The target is FAD synthetase from an unclassified Parcubacteria group organism, possibly a single domain of it.

Target sequence: MISRPPNKVTVQRQPYQTHVVAAGVFDGLHDGHRYYLRAAKRLGDVLTVIVARGQTVQVIKNKTPRYSEKQRRAAVARFPDVDYAVLGNRLSAARPEHRFALLLQLKPDVICLGYDQPVKTPALRRFLNTHGLRTTRIVRARKAPIDKKP

Starting binder: MDKEALRELKEELLELHKSAVEKGADPEKYEDEIFEKFTVFLKEQGVPYELAERYANALENIFDEIDSPDEQLEKMEELLDEMLQ

The site centres on a target loop from Gly88 to Arg95, flanked by Arg53, Lys70 and His98. It is rich in positive charge, and the binder meets it with its second and third helices. Every structure and binding outcome here is computed, with no experimental measurement behind it. Each round edits the baseline, the best design so far.

## Round 1

E28M, F35M and E60G alter both helices. Glu28 hydrogen-bonds to the backbone of the target's Glu69, Phe35 lies against target Arg90 and His98, and Glu60 forms salt bridges with target Arg53 and Arg90.

Predicted binding is sharply reduced, and no reliable complex emerges. Losing an aromatic face along with the acid between the arginines probably strips out the centre of the interface.

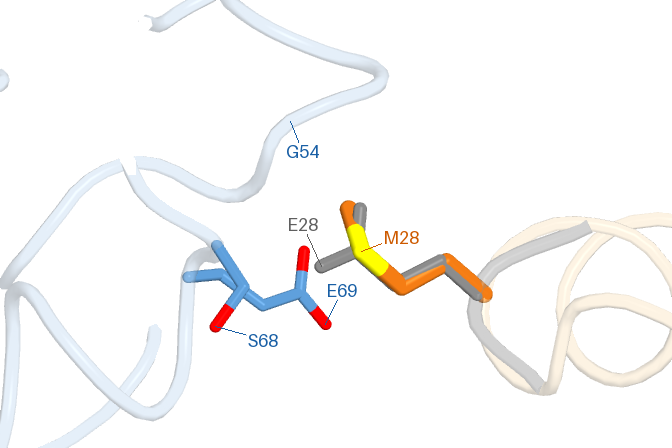
E28M beside target Gly54, Ser68 and Glu69, overlaid on the baseline pose, with the old side chain gray, the new one orange and target residues blue. These views use one predicted model apiece and draw its polar contacts as dashes; only those that persist from model to model count as bonds in the text.

## Round 2

E36A removes a hydrogen bond to the target's Ser92, E60R reverses the charge facing its arginines, and N61S changes a residue that grazes its Lys8.

The result is a steep reduction in predicted binding, with no dependable placement. Arg60 would likely repel target Arg53 and Arg90, though the other edits may contribute.

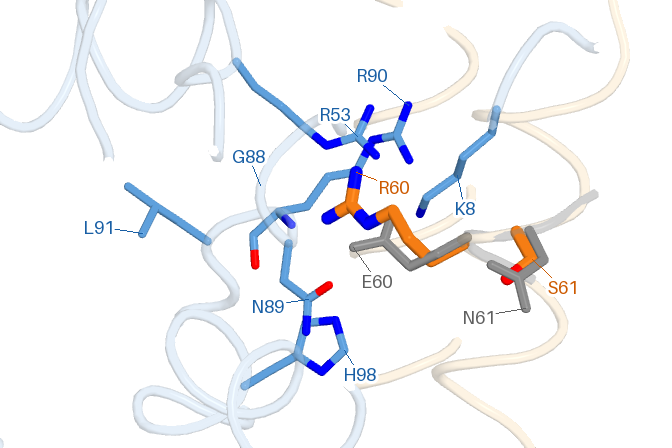
E60R and N61S overlaid on the baseline pose, near target Lys8, Arg53 and Arg90.

## Round 3

E31V replaces a salt-bridge partner of the target's Arg90, and V40K a residue just brushing its Ala94.

Predicted binding is essentially unchanged, so the baseline stays. Val31 rests against target Arg90, while Lys40 remains marginal. The bridge from position 31 appears dispensable, perhaps because the binder's Asp32 and Glu60 also pair with that arginine.

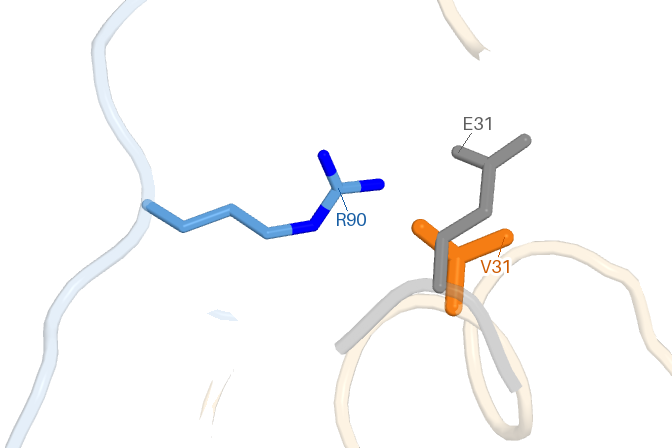
E31V next to target Arg90.

## Round 4

E28F and F35Y change the residues against the target's Glu69 and its Arg90 and His98, respectively. D67E lengthens a loop residue that skims target Lys70.

Predicted binding is greatly reduced, and the binder's position becomes uncertain. Phe28 cannot supply the side-chain hydrogen bond to the target backbone, which may be part of the cause.

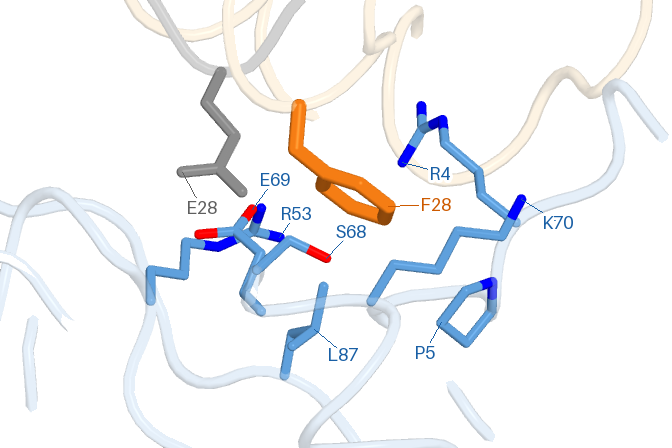
E28F with target Ser68, Glu69 and Lys70.

## Round 5

A52E adds an acid where alanine hardly reaches the target's Arg95. D64T replaces an acid paired with target Lys8 and Arg53.

Together they reduce predicted binding. Glu52 gains a salt bridge to target Arg95, and Thr64 hydrogen-bonds to target Arg53 and touches Leu87. The new bridge seemingly fails to repay the charge pairing lost at position 64.

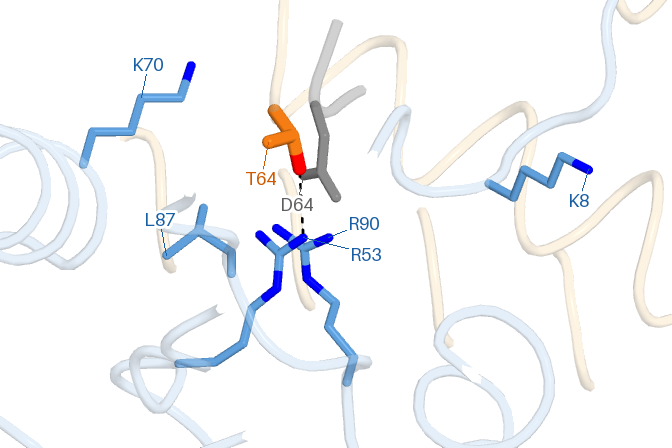
D64T among target Lys8, Arg53 and Leu87.

## Round 6

F35L removes the ring against the target's Arg90 and His98, E36K reverses the charge at its Ser92, and E65T shortens a residue touching its Lys8.

Predicted binding is much reduced, without a trustworthy pose. Leucine lacks a flat face for arginine, and lysine brings positive charge to an already basic site; either could matter.

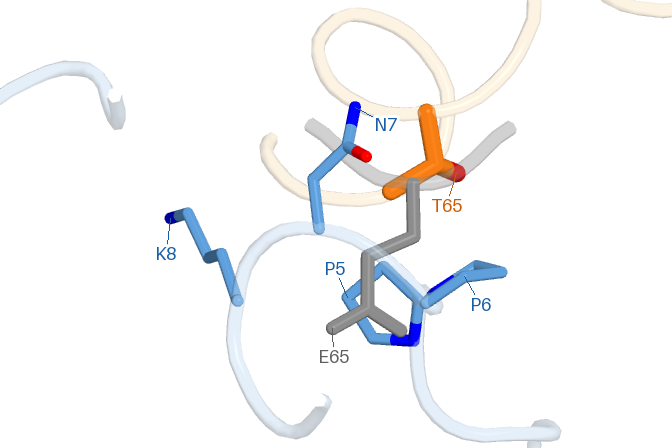
E65T near target Asn7 and Lys8.

## Round 7

T39S trims a residue that hydrogen-bonds to the target's Ser92 and touches Arg95. F63W enlarges one at the fringe of target Lys70 and Arg90, and E65F changes the neighbour of target Lys8.

Predicted binding is improved, and all three edits enter the baseline. Trp63 lies against target Arg90 and hydrogen-bonds through its backbone to Lys70, while Phe65 covers target Lys8 and Val9. Ser39 keeps only the Arg95 contact, and the binder's Glu36 now reaches the backbone of target Ala94. A closer fit is a plausible reason, but no single edit can be credited.

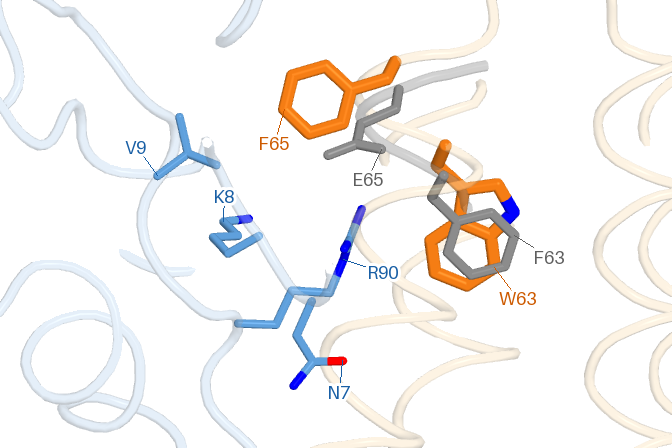
E65F and F63W with target Lys8, Val9 and Arg90.

## Round 8

F65N swaps the ring over the target's Lys8 and Val9 for a small amide. S68D changes a binder loop residue with no lasting target contact.

This pair improves predicted binding and is carried forward. Asn65 retains contact with target Val9, and Asp68 stays clear of the target. Nearby, the binder's Asp67 gains a salt bridge to target Lys70, and Asp64 meets target Leu87. Extra negative charge may suit this basic surface, though the contacts do not settle the cause.

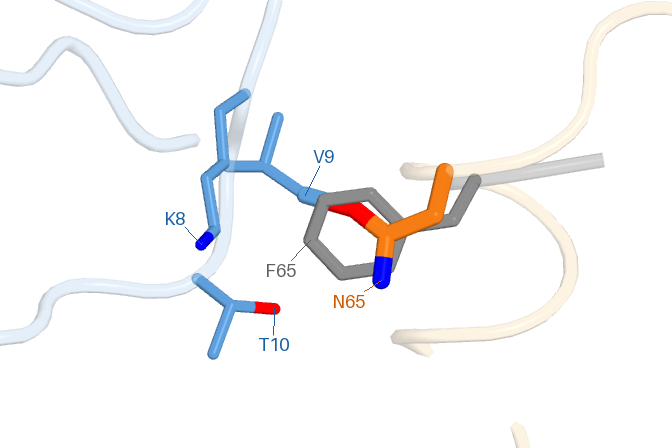
F65N beside target Lys8, Val9 and Thr10.

## Round 9

E28L, F35Q and L42H all fall on the second helix. Glu28 contacts the target's Ser68 and Glu69, Phe35 its Arg90 and His98, and Leu42 its Arg95.

A large reduction in predicted binding follows, with no settled complex. The edits probably cost both a hydrogen bond and the nonpolar cover for the arginines.

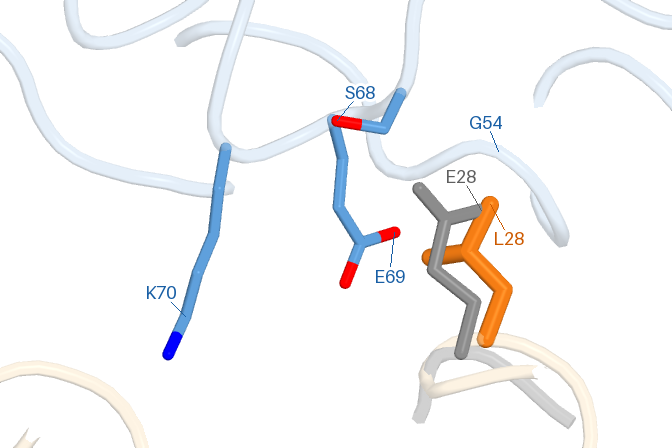
L28 from the edit E28L overlaid on the baseline pose, near target Ser68, Glu69 and Lys70.

## Round 10

E36F replaces an acid hydrogen-bonded to the target's Ser92 and the backbone of Ala93 and Ala94. E60H replaces the partner of target Arg53, Asn89, Arg90 and His98, and N65E alters the contact with target Val9.

Predicted binding is heavily reduced, and the docking is unreliable. Neither phenylalanine nor histidine is likely to reproduce a carboxylate's polar network.

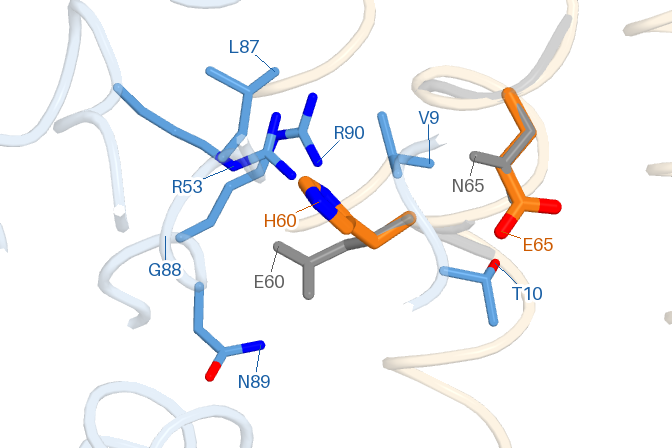
E60H and N65E overlaid on the baseline pose, with target Val9, Arg53 and Arg90.

## Round 11

F35Y adds a hydroxyl to the ring on the target's Arg90 and His98. E60D shortens the acid spanning target Arg53 and Arg90.

Here predicted binding is reduced. Tyr35 hydrogen-bonds to target Arg95 and His98, but Asp60 keeps only the Arg90 salt bridge, and the binder's Glu36 loses its bonds to the loop backbone. Reach seems to matter at position 60, in addition to charge.

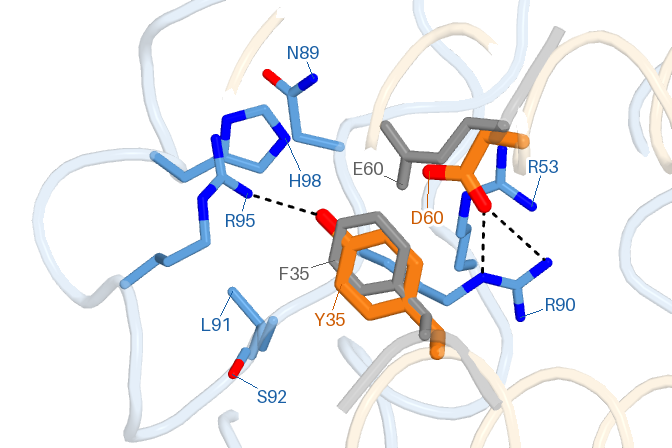
E60D and F35Y with target Arg53, Arg90, Arg95 and His98.

## Round 12

S39D, Y49K and W63F change residues lying against the target's Arg95, Glu97 and Arg90, respectively.

Predicted binding is strongly reduced. The binder shifts: Asp39 hydrogen-bonds to target Ser92 and the backbone of Ala93 and Ala94, while the binder's Glu36 loses Ser92. Lys49 finds no stable partner, and Phe63 only skims target Arg90. Asp39 may be competing with Glu36 for the loop.

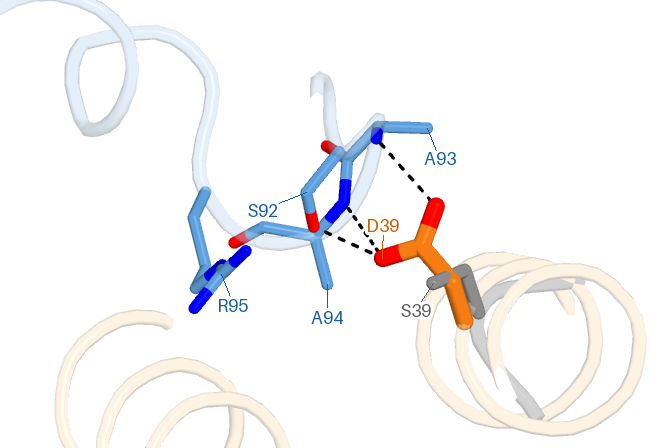
S39D beside target Ser92 to Arg95, with the old binder overlaid on the new pose.

## Round 13

S39T and W63F restore the starting residues by the target's Arg95 and Arg90. E60Q neutralises the acid between target Arg53 and Arg90.

The combination reduces predicted binding. Thr39 regains target Ser92, and Phe63 keeps the tryptophan's contacts. Gln60 preserves the hydrogen bonds but cannot form salt bridges. That suggests the charge matters, although undoing part of round 7 could also explain the loss.

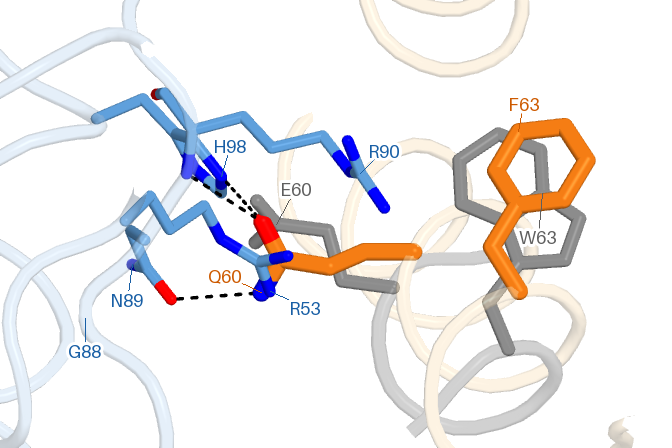
E60Q and W63F with target Arg53, Asn89, Arg90 and His98.

## Round 14

E11Q changes a first-helix residue away from the interface, and S39D adds an acid against the target's Arg95.

Predicted binding is reduced. Gln11 makes no contact. Asp39 bonds to target Ser92 and pairs with Arg95, but the binder's Glu36 loses its hydrogen bonds to the loop. As in round 12, the new acid appears to displace a more useful one.

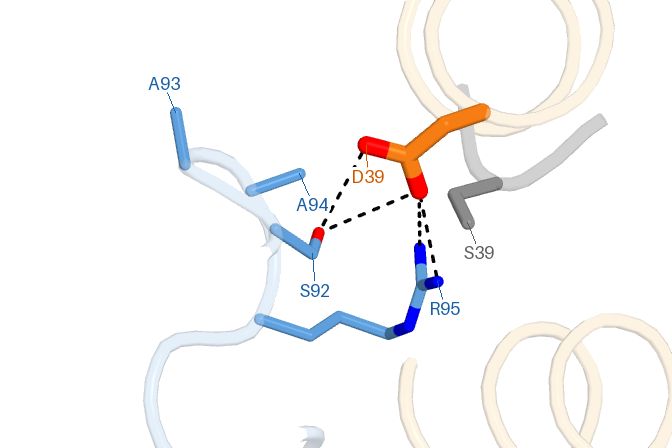
S39D with target Ser92, Ala93, Ala94 and Arg95.

## Round 15

F35V shrinks the residue on the target's Arg90 and His98, and S39N enlarges the one on its Arg95.

The reduction in predicted binding is large. Val35 still touches target Arg90 but misses His98. Asn39 hydrogen-bonds to target Arg95, while the binder's Leu42 loses that arginine. Valine is probably too small to stand in for the ring.

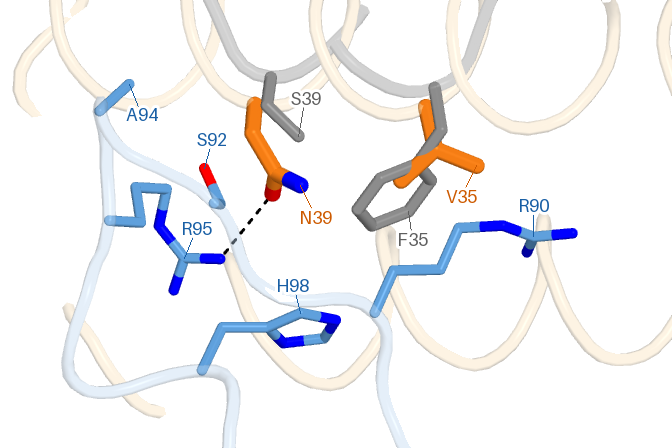
S39N and F35V with target Arg90, Ser92, Arg95 and His98.

## Round 16

E28I replaces the acid bonded to the backbone of the target's Glu69. A56T enlarges a residue faintly touching target Arg95 and His98, and D67G removes the salt bridge to target Lys70.

Predicted binding is severely reduced. Ile28 scarcely reaches target Glu69, Thr56 stays peripheral, and Gly67 has no steady partner. Lost polar anchors at this edge likely outweigh any relief from separating the like charges of binder Glu28 and target Glu69.

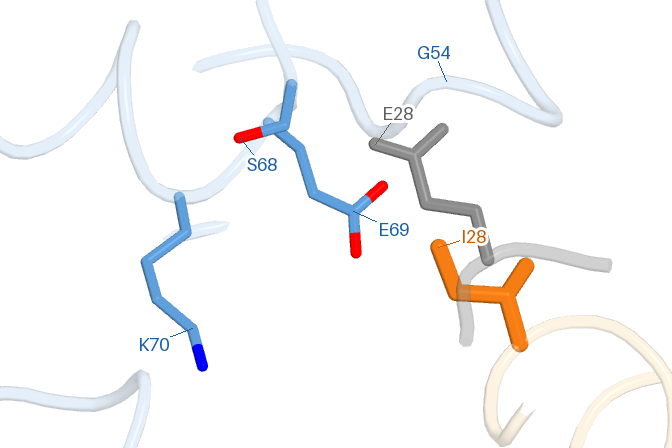
E28I near target Ser68, Glu69 and Lys70.

## Round 17

L42V shortens the residue on the target's Arg95, E60L makes the partner of its Arg53 and Arg90 nonpolar, and D67E lengthens the acid paired with its Lys70.

These edits greatly reduce predicted binding and leave the pose undetermined. Leu60 would leave the arginines without their shared counter-charge, the likeliest cause.

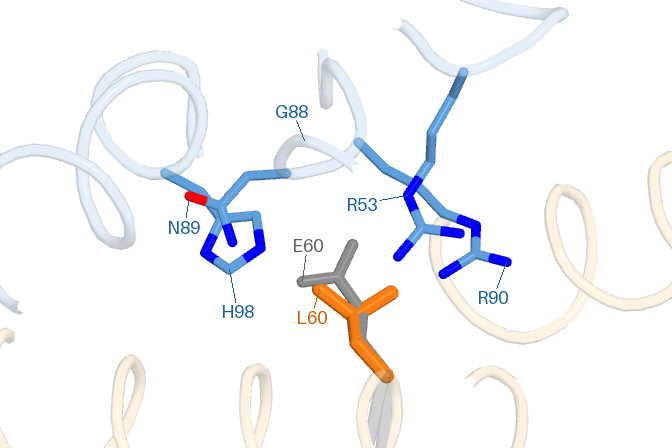
E60L overlaid on the baseline pose, among target Arg53, Asn89, Arg90 and His98.

## Round 18

S39Y and A56W put large rings where small residues border the target's Arg95. N57K replaces a hydrogen-bond partner of target Asn89.

Predicted binding is drastically reduced, with no credible arrangement. Crowding around target Arg95 and the added positive charge are both possible reasons.

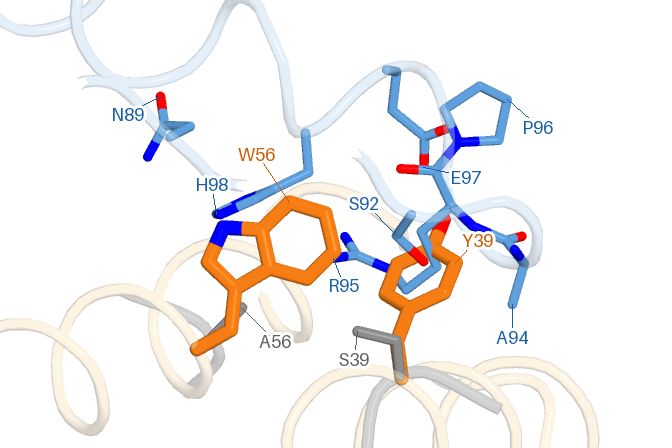
S39Y and A56W overlaid on the baseline pose, near target Ser92, Arg95 and His98.

## The resulting design

The best design comes from round 8 and differs from the start by T39S, F63W, E65N and S68D. Its predicted binding is greatly improved over the start, and its interface is modelled with confidence.

Final binder: MDKEALRELKEELLELHKSAVEKGADPEKYEDEIFEKFSVFLKEQGVPYELAERYANALENIWDNIDDPDEQLEKMEELLDEMLQ

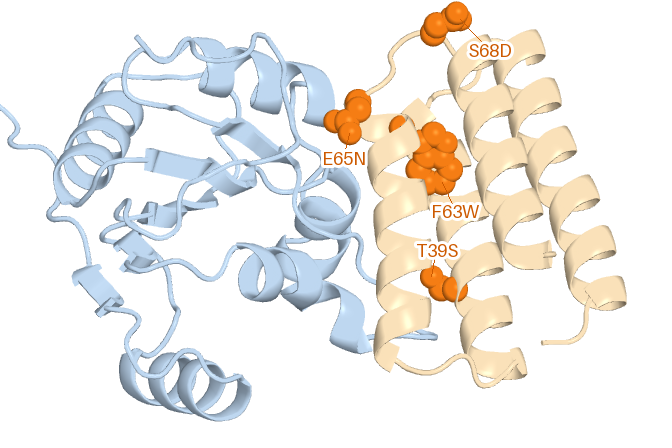
The whole final complex, with the target pale blue, the binder pale orange and side chains that differ from the start as orange spheres.

## What this target wants

The predictions favor acids that reach the target's basic residues, with aromatic cover over its Arg90. Binder Glu60 appears central, with the length and charge to span target Arg53 and Arg90. Binder Phe35 and Trp63 lie against that same Arg90. Glu36 holds the target loop from Ser92 to Ala94, apparently best with a small serine at binder position 39. At the edge, binder Glu28 bonds to the backbone of target Glu69, Asp64 pairs with target Arg53, and Asp67 with target Lys70. Binder positions 31 and 40 look tolerant.

Since edits always came in groups, each preference is an inference. The predictions argue against replacing the binder's Glu60, Glu36 or Phe35, putting nonpolar residues at 28, and placing acidic or bulky ones at 39. They also caution against gaining a salt bridge at the expense of an existing hydrogen-bond network.